# Antibody Fv variants against a Rhizobiaceae DUF2267 domain-containing protein

The starting design was an antibody Fv modeled against two helices and their connecting loop in a DUF2267 domain-containing protein from Rhizobiaceae.

Target sequence: MSDLVTRVTENVGIAPAQAEKAIGMMLGFLQREAADGPVARMIEATPGAAELVARFNGEGKSGGLLGKIVGAFGGGVMALGQQLMSEGLSMGEITALAKEVIAYGKEHAGEDTVNEVIDSVPGLRQFV

Starting design: VH: QVQLVQSGAEVKKPGASVKVSCKAFGYTFTSHFIHWVRQAPGQGLEWVGWIYPLNGNTRYAQKFQGRVTMTRDTSISTAYMELSRLRSDDTAVYYCARQDGETFINDLAYWGQGTMVTVSS VL: DIQMTQSPSSVSASVGDRVTIACQASQSVEYYLNWYQQRPGKAPQLLIYKASTLQSGVPSRFSGSGSGTDFTLTINSLQPEDFATYYCQQNFKFTLTFGGGTKLEIK

This is the structural model for those sequences.
Amino acid sequence: MSDLVTRVTENVGIAPAQAEKAIGMMLGFLQREAADGPVARMIEATPGAAELVARFNGEGKSGGLLGKIVGAFGGGVMALGQQLMSEGLSMGEITALAKEVIAYGKEHAGEDTVNEVIDSVPGLRQFV
Amino acid sequence: QVQLVQSGAEVKKPGASVKVSCKAFGYTFTSHFIHWVRQAPGQGLEWVGWIYPLNGNTRYAQKFQGRVTMTRDTSISTAYMELSRLRSDDTAVYYCARQDGETFINDLAYWGQGTMVTVSS
Amino acid sequence: DIQMTQSPSSVSASVGDRVTIACQASQSVEYYLNWYQQRPGKAPQLLIYKASTLQSGVPSRFSGSGSGTDFTLTINSLQPEDFATYYCQQNFKFTLTFGGGTKLEIK
């Protein structure tokens, strides 16, 4: 269990399996929606991030349906929030998750890189 | 513009099942939760559950666990609520509703016209 | 499930009056509390979301306040169209619950 999963489990107060899925969903969202360069640097520099993205955003899950919908019509941060809520997270837990993932990213990829990621996604700043 | 159109009134006997439909117009059907809320004559609003059409995940109020099933058909942008083992106190108007498109919070801004389900012996 | 309790169950008032309706949650819902108005024979209409934010098109005589467990809907200078039933509803959790309603009647 990666250090990021441990921090989310403890600080957000959700089960480890739920934390892994939620982190993977959020990082996959960033990979699809944020600026390619900054997000690639963030994921490469953040321990455990690439593995979670691959595990929870792989083709076989819903036949690629999640990737189509998250990047699709009217989605953005709104679609991510609804998808996380459909997996059982409360509004407070979604907010705490976003803050923990961003804080961890800043520790490992640097504030400038992570701020570029945040600024490239409409509406994300208000949750971190 | 967002519109939810429900199936027509139903009359059922105790012990039967009913399936109400809710067809969505004016937005991407899979992008928002569909909620079901009922109201018995002269009574308040009672949340039944939601379905997330993207993945088919559902949540039901504890009162309805084991008796309600929510499904969807994404090819025709339609959500369904089926209530089984009907009792006379299931007589109500059943609404489908969708949250406001400006937030992901379930603040039910769009409502169907309601479907009257009457359960009588 | 989070229980939502509204008080009073009904209130009589005159046009021009100020009315306050209370809603209490069995546990904190932070600011995730909505108010709906339902006129006789009609579907509910969203009035206020996130405790205090007016839905587009809602008159400024409506206001909401509170956080955590205790919330208030206030209607200043009642108009004839305001005589209806009002419901609070929490959306903090993925399971929603409504209050029992407050019927506002003409005196």
């Amino acid at each position: 269990m990666s250090d990021l999963v441990t921090r989310v489990t403890e600080n957000v107060g959700i089960a480890p399996a739920q934390a892994e899925k939620a982190i993977g969903m959020m990082l996959g969202f960033l990979q699809r929606e944020a600026a390619d360069g900054p997000v690639a640097r963030m994921i490469e520099a953040t321990p455990g991030a690439a593995e979670l993205v691959a595990r929870f955003n792989g083709e076989g899950k819903s036949g690629g349906l999640l990737g189509k919908i998250v990047g699709a019509f009217g989605g953005g941060v709104m679609a991510l929030g609804q998808q996380l809520m459909s997996e059982g997270l409360s509004m407070g837990e979604i907010t705490a998750l976003a803050k923990e993932v961003i804080a961890y990213g800043k520790e490992h990829a640097g504030e400038d890189t992570v701020n570029e990621v945040i600024d490239s996604v409409p509406g994300l700043r208000q949750f971190v | 513009q967002v519109q939810l159109v429900q199936s027509g009134a139903e009359v059922k006997k105790p012990g039967a099942s009913v399936k109400v439909s809710c067809k969505a117009f004016g937005y991407t059907f899979t992008s928002h939760f569909i909620h079901w809320v009922r109201q018995a004559p002269g009574q308040g609003l009672e949340w039944v559950g939601w379905i997330y059409p993207l993945n088919g995940n559902t949540r039901y109020a504890q009162k309805f666990q084991g008796r309600v099933t929510m499904t969807r058909d994404t090819s025709i942008s339609t959500a369904y609520m089926e209530l089984s083992r009907l009792r006379s106190d299931d007589t109500a108007v059943y609404y489908c509703a969708r949250q406001d498109g400006e937030t992901f919070i379930n603040d039910l801004a769009y409502w169907g016209q309601g479907t009257m389900v009457t359960v009588s012996s | 499930d989070i229980q939502m309790t509204q008080s009073p169950s009904s209130v009589s008032a005159s046009v021009g009056d100020r009315v306050t309706i209370a809603c209490q949650a069995s546990q904190s819902v932070e600011y995730y509390l909505n108010w709906y108005q339902q006129r006789p024979g009609k579907a509910p209409q969203l009035l206020i979301y996130k405790a205090s934010t007016l839905q587009s098109g809602v008159p400024s005589r409506f206001s909401g306040s509170g956080s955590g467990t205790d919330f208030t809907l206030t209607i200043n200078s009642l108009q004839p169209e305001d005589f209806a039933t009002y419901y609070c509803q929490q959306n903090f959790k993925f399971t929603l619950t409504f209050g029992g309603g407050t019927k506002l009647e003409i005196k």

Heavy Phe33, Trp50, Tyr52, Leu54 and Gln99 lay against the target helix carrying Gln82, Met85 and Ser86, and heavy Asn55 and Asn57 hydrogen-bonded to target Ser86. Heavy Phe104 and Ile105 and light Tyr32 and Phe92 gathered around target Met91, while light Phe94 met the loop.

All structures and changes in binding were predicted rather than measured. Each round was compared with the template, the best design up to that point. Numbering is sequential along each chain.

## 1. Heavy Leu54→Trp

The heavy Leu54→Trp variant was predicted to lose affinity. In CDR-H2, leucine had rested against target Ile69 and Gln83. The larger indole may have fitted poorly there, although the variant could not be placed reliably.

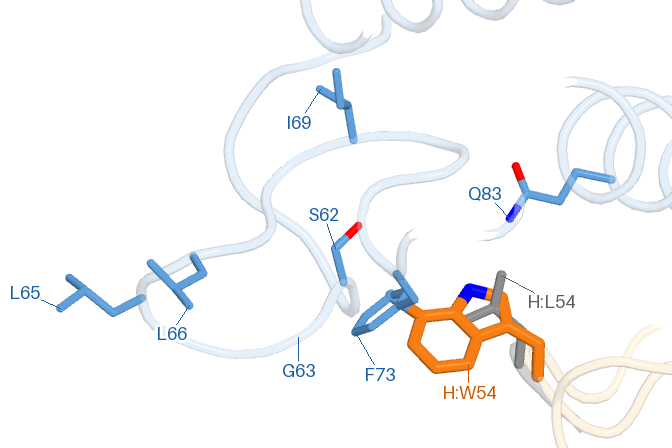
Heavy Leu54→Trp (old side chain gray, new orange) with target Ser62, Gly63, Leu65, Leu66, Ile69, Phe73 and Gln83 (blue). Dashes in these pictures mark polar contacts in a single prediction; some don't hold up in repeat predictions, and the text doesn't count them.

## 2. Heavy Glu102→Asn/Asn106→Trp

Modeling suggested that heavy Glu102→Asn/Asn106→Trp loosened binding relative to the template. These CDR-H3 residues had only grazed target Met78 and Met85, respectively. No dependable structure emerged, and this round did not separate their effects.

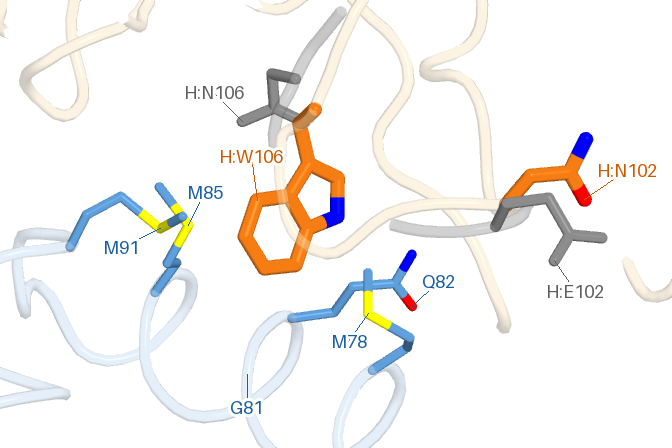
Heavy Glu102→Asn/Asn106→Trp with target Met78, Gly81, Gln82, Met85 and Met91.

## 3. Heavy Tyr52→Arg

Given heavy Tyr52→Arg, binding was expected to be greatly diminished. The CDR-H2 tyrosine had covered target Gln82, Gln83 and Ser86. The new arrangement was uncertain, but a flexible, charged side chain probably replaced the flat ring poorly.

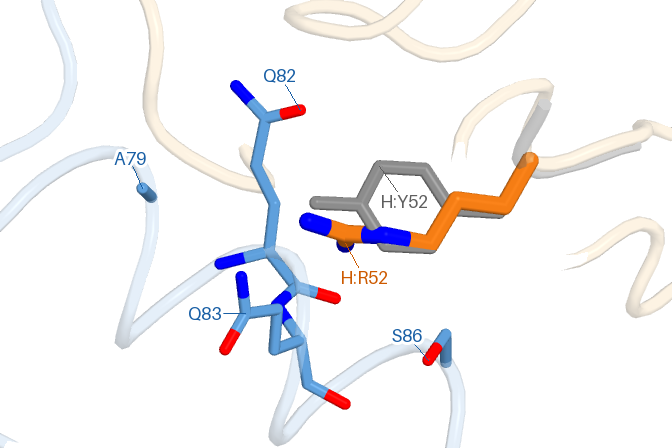
Heavy Tyr52→Arg laid onto the earlier design's pose, with target Ala79, Gln82, Gln83 and Ser86.

## 4. Heavy Phe33→Gln/Phe104→Met

According to the prediction, heavy Phe33→Gln/Phe104→Met bound far worse than the template. Phe33 in CDR-H1 had contacted target Gln82, Met85 and Ser86, and Phe104 in CDR-H3 had sat among target Met78, Gly81, Gln82, Met91 and Phe127. Losing either ring could have disrupted packing, but the variant's contacts were unresolved.

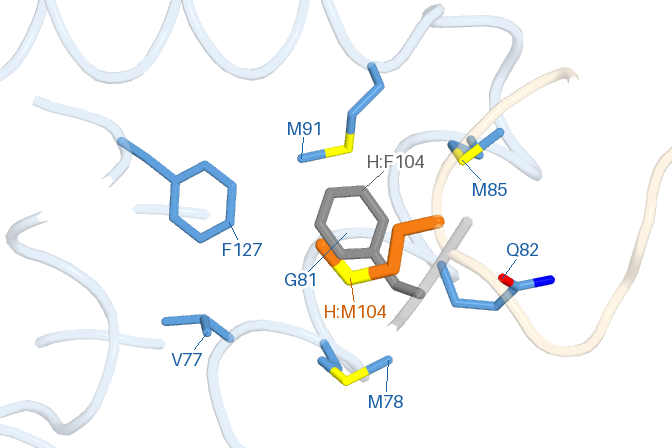
Heavy Phe104→Met with target Val77, Met78, Gly81, Gln82, Met85, Met91 and Phe127.

## 5. Heavy Glu102→Asn

With heavy Glu102→Asn alone in place, predicted binding fell, so the loss in round 2 need not have come from the tryptophan. Glutamate's marginal contact with target Met78 did not explain the decline, and the variant's pose was uncertain.

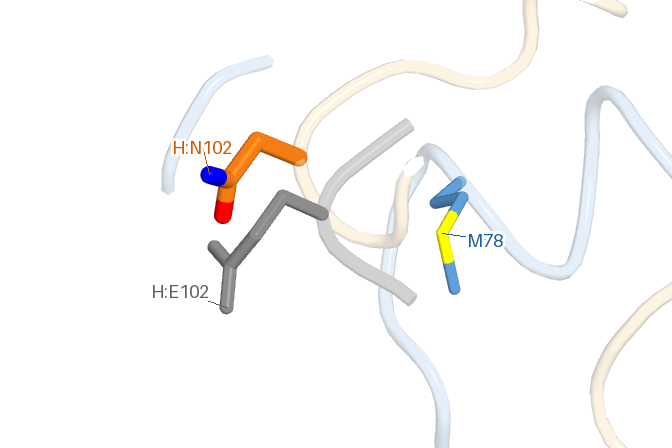
Heavy Glu102→Asn with target Met78.

## 6. Heavy Phe33→Ser

Heavy Phe33→Ser registered a large drop in computed affinity. No reliable complex was obtained, but serine was presumably too small and polar to replace the ring over target Gln82, Met85 and Ser86. This was consistent with round 4, which also removed that ring.

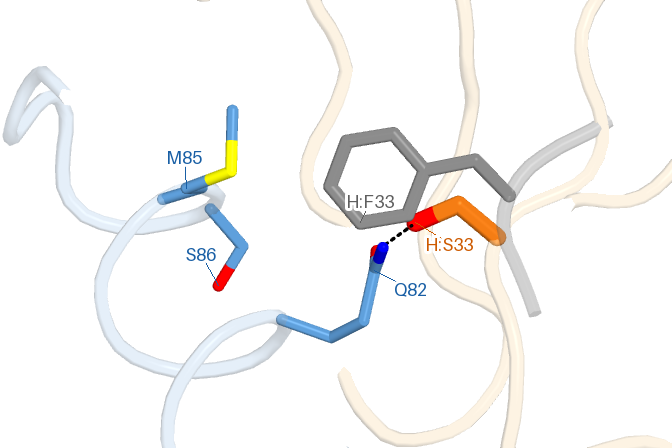
Heavy Phe33→Ser with target Gln82, Met85 and Ser86.

## 7. Heavy Gln99→Leu

The heavy Gln99→Leu variant was expected to lose affinity. The CDR-H3 glutamine had leaned on target Gln82. Branched, nonpolar leucine may have suited that polar neighbor less well, although its placement remained unclear.

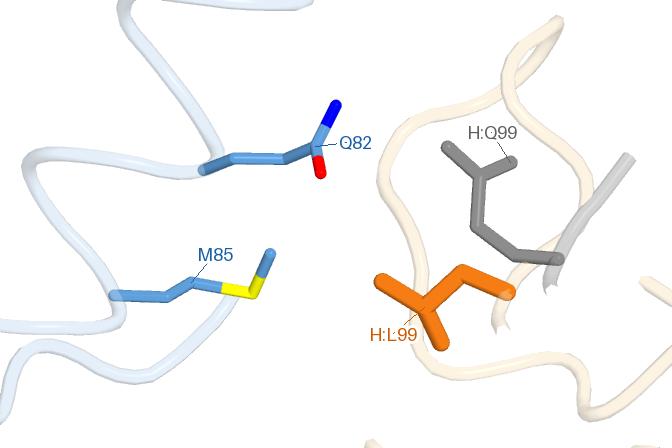
Heavy Gln99→Leu with target Gln82 and Met85.

## 8. Heavy Glu102→Asn/light Thr95→Pro

The modeled complex suggested that heavy Glu102→Asn/light Thr95→Pro tightened binding, and both mutations entered the template. Heavy residue 102 still only brushed target Met78, and light residue 95 in CDR-L3 had no persistent target contact before or after.

Elsewhere, heavy Ser31 gained a backbone hydrogen bond to target Gln82, heavy Trp50 reached target Met85, and heavy Arg59 hydrogen-bonded to the target Gly88 backbone. Heavy Tyr52 and Phe104 lost contact with target Gln83 and Gln82, respectively, and light Phe92 lost its backbone hydrogen bond with target Met91. Because the asparagine alone had been unfavorable, the gain pointed to proline, which may have restrained CDR-L3 in a useful shape.

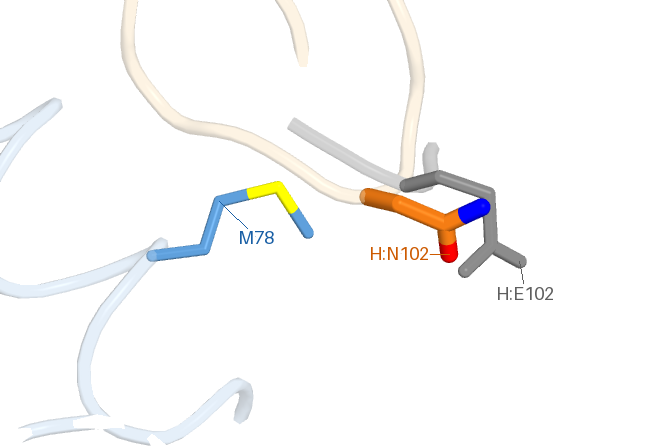
Heavy Glu102→Asn with target Met78.

## 9. Light Tyr31→Arg

Given light Tyr31→Arg, improved binding was expected, and the mutation was carried forward. The CDR-L1 tyrosine had skimmed target Gln126, whereas arginine made no lasting target contact. The contacts left this gain unexplained.

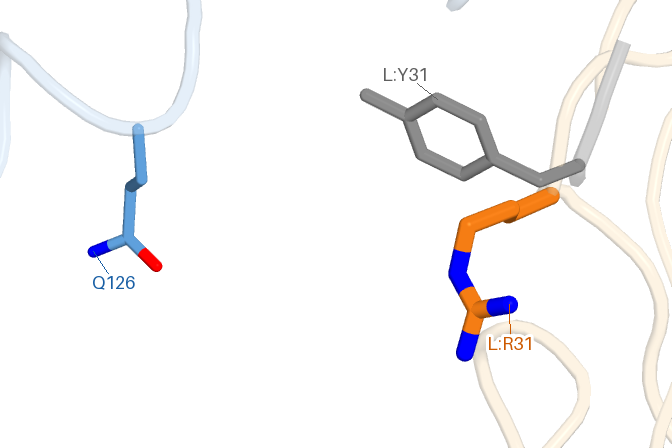
Light Tyr31→Arg with target Gln126.

## 10. Light Phe94→Gly

According to the prediction, light Phe94→Gly bound much more weakly than the template. This CDR-L3 ring had lain against target Met85, Leu89 and Ser90. Glycine removed that packing surface and may have loosened the antibody loop, but no trustworthy pose was available.

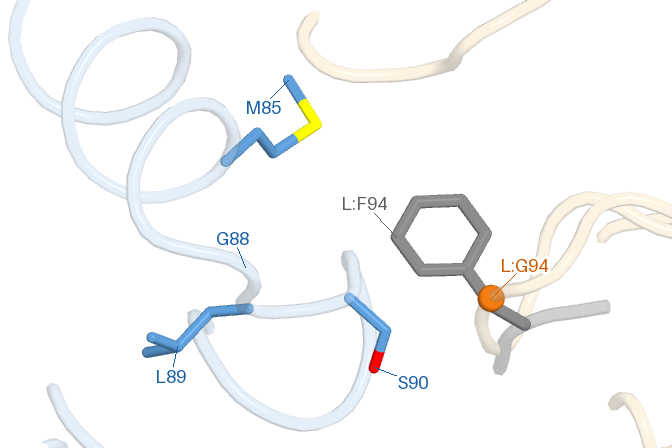
Light Phe94→Gly with target Met85, Gly88, Leu89 and Ser90.

## 11. Heavy Gln99→Tyr

With heavy Gln99→Tyr in place, modeled binding fell. In this template, glutamine made only glancing contact with target Gln82 and Met85. Tyrosine hydrogen-bonded to target Gln82, but the bond between heavy Asn55 and target Ser86 disappeared. Together with the leucine result, this suggested that the site preferred a slender polar side chain.

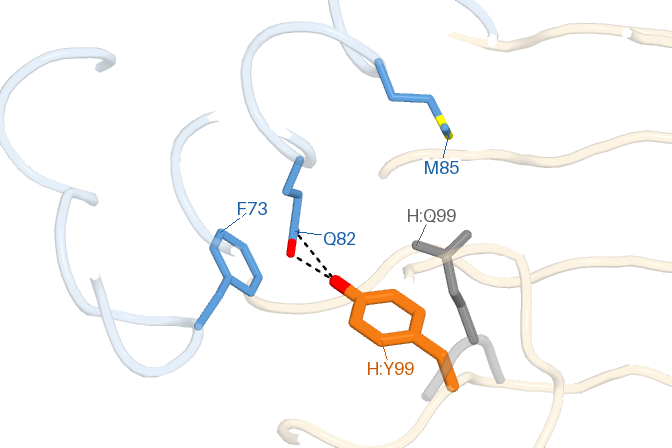
Heavy Gln99→Tyr with target Phe73, Gln82 and Met85.

## 12. Light Phe92→Gln

Light Phe92→Gln showed a steep decline in computed affinity. The CDR-L3 phenylalanine had pressed against target Gly92 and formed backbone hydrogen bonds with target Ser90 and Gly92. Glutamine has the same backbone groups, so the ring may have helped position them. The variant's geometry was unresolved.

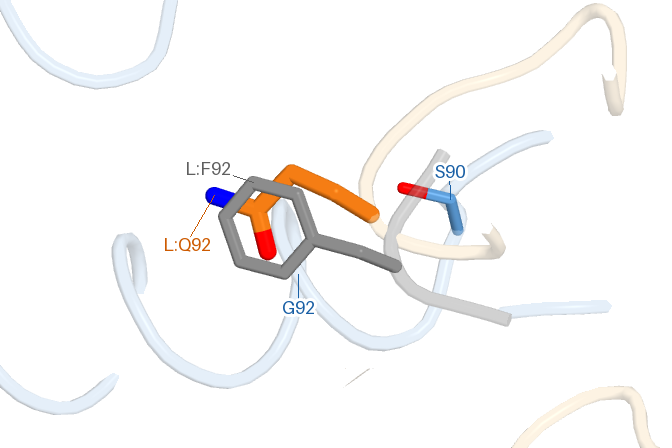
Light Phe92→Gln with target Ser90 and Gly92.

## 13. Heavy Ile105→Val

The heavy Ile105→Val variant was predicted to keep roughly the affinity of the template, which retained isoleucine. Both side chains at this CDR-H3 position only just reached target Met91, so shortening one branch apparently cost little.

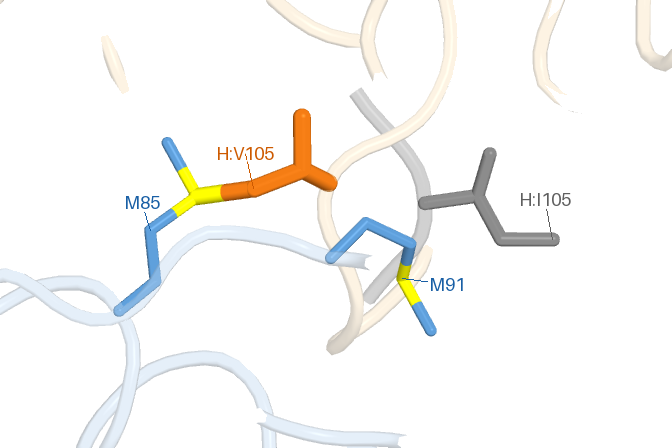
Heavy Ile105→Val with target Met85 and Met91.

## 14. Heavy Asn106→Pro

The modeled complex indicated that heavy Asn106→Pro tightened binding, and this variant became the template. Proline preserved asparagine's contact with target Met85, and heavy Phe104 now also settled against that methionine. The rigid, nonpolar ring may have suited the methionine while shaping CDR-H3 for closer packing.

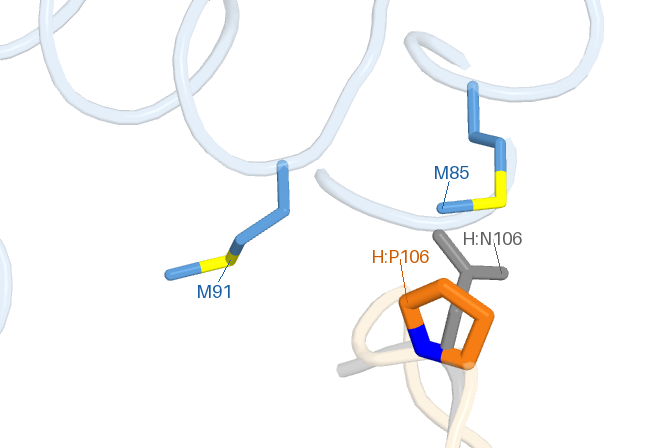
Heavy Asn106→Pro with target Met85 and Met91.

## 15. Heavy Asn57→Leu

Given heavy Asn57→Leu, sharply diminished binding was expected. The CDR-H2 asparagine had hydrogen-bonded to the target Ser86 backbone, which a leucine side chain cannot do. Leucine instead met target Gln82 in a shifted pose.

Heavy Phe33 left target Met85 and Ser86 for Met78, and heavy Ser31 lost its bond to target Gln82. New packing of heavy Trp50 against target Gln82 and light Phe92 against target Ser90 did not compensate. The asparagine probably helped hold the antibody in register.

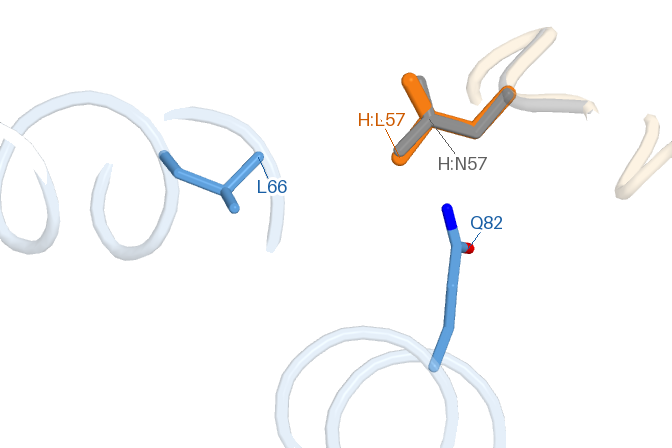
Heavy Asn57→Leu, with the old binder laid onto the new pose, beside target Leu66 and Gln82.

## 16. Heavy Phe104→Lys

According to the prediction, heavy Phe104→Lys bound far worse than the template. The ring had occupied a hydrophobic patch formed by target Met78, Gly81, Met85, Met91, Ile94 and Phe127. Lysine could not be positioned with confidence, but burying its charge there would likely have been costly.

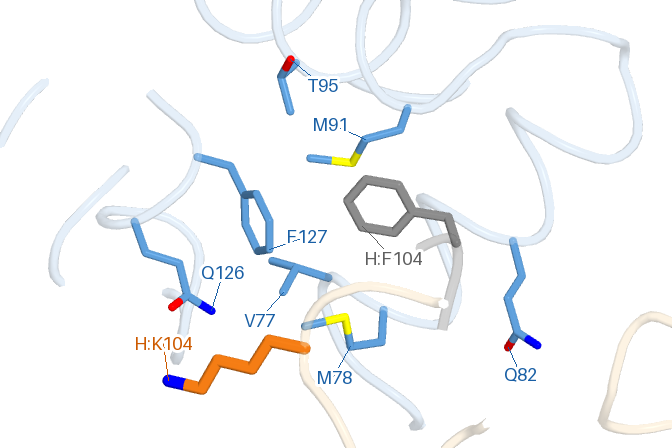
Heavy Phe104→Lys laid onto the earlier design's pose, with target Val77, Met78, Gln82, Met91, Thr95, Gln126 and Phe127.

## 17. Heavy Thr103→Leu/Pro106→Asp

With heavy Thr103→Leu/Pro106→Asp in place, predicted binding fell steeply. In CDR-H3, threonine had scarcely reached target Met78 and Gln82, whereas leucine engaged target Val77, Met78 and Phe127. Aspartate kept proline's contact with target Met85 and added Met91, and light Tyr32 gained a hydrogen bond to target Thr95.

However, heavy Phe104 lost contact with target Met78, Gly81 and Met85. Leucine may have competed with that ring, or aspartate may have relaxed the loop and placed a charge against nonpolar residues. Neither mutation was tested alone.

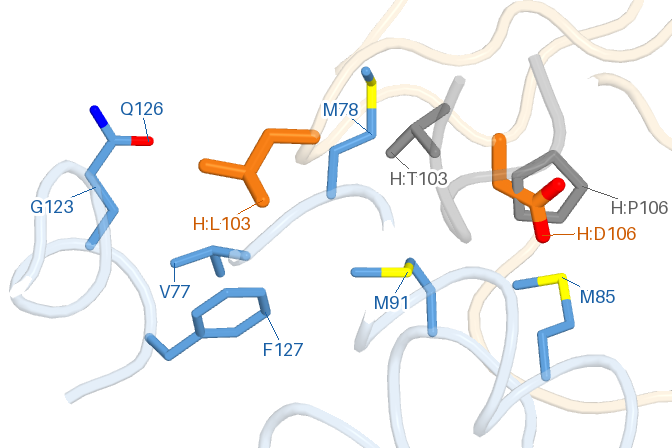
Heavy Thr103→Leu/Pro106→Asp, with the old binder laid onto the new pose, beside target Val77, Met78, Met85, Met91, Gly123, Gln126 and Phe127.

## Final design and target preferences

The best design came from round 14 and carried heavy Glu102→Asn/Asn106→Pro and light Tyr31→Arg/Thr95→Pro. It was predicted to bind far better than the starting design, with a confidently modeled interface.

Final design: VH: QVQLVQSGAEVKKPGASVKVSCKAFGYTFTSHFIHWVRQAPGQGLEWVGWIYPLNGNTRYAQKFQGRVTMTRDTSISTAYMELSRLRSDDTAVYYCARQDGNTFIPDLAYWGQGTMVTVSS VL: DIQMTQSPSSVSASVGDRVTIACQASQSVERYLNWYQQRPGKAPQLLIYKASTLQSGVPSRFSGSGSGTDFTLTINSLQPEDFATYYCQQNFKFPLTFGGGTKLEIK

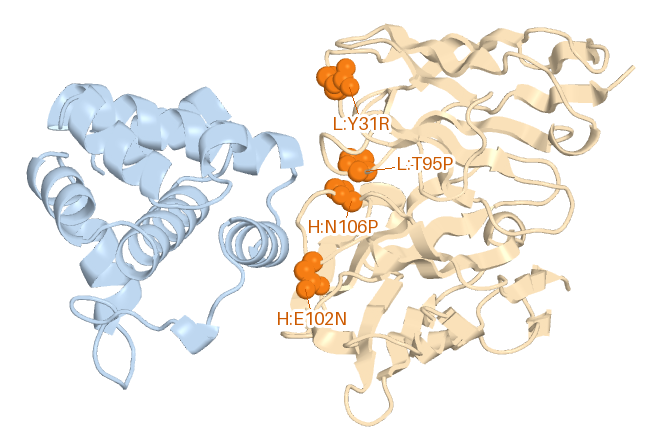
The whole final complex, with the target pale blue, the binder pale orange and side chains that differ from the start as orange spheres.

The predictions favored aromatic rings at heavy 104, in the hydrophobic patch around target Met78, Met85 and Met91; at heavy 33 and 52, along the target helix near Ser86; and at light 92 and 94, around target Leu89 to Gly92. They also favored a hydrogen-bonding asparagine at heavy 57 facing target Ser86, leucine over tryptophan at heavy 54, and glutamine at heavy 99. Prolines at heavy 106 and light 95 appeared helpful, possibly through loop shape, as did arginine at light 31, for unclear reasons. Heavy 105 tolerated valine.

The predictions argued against exchanging the interface rings for small, polar or charged residues, and against adding contacts at the expense of heavy Phe104 packing or the hydrogen bonds to target Ser86.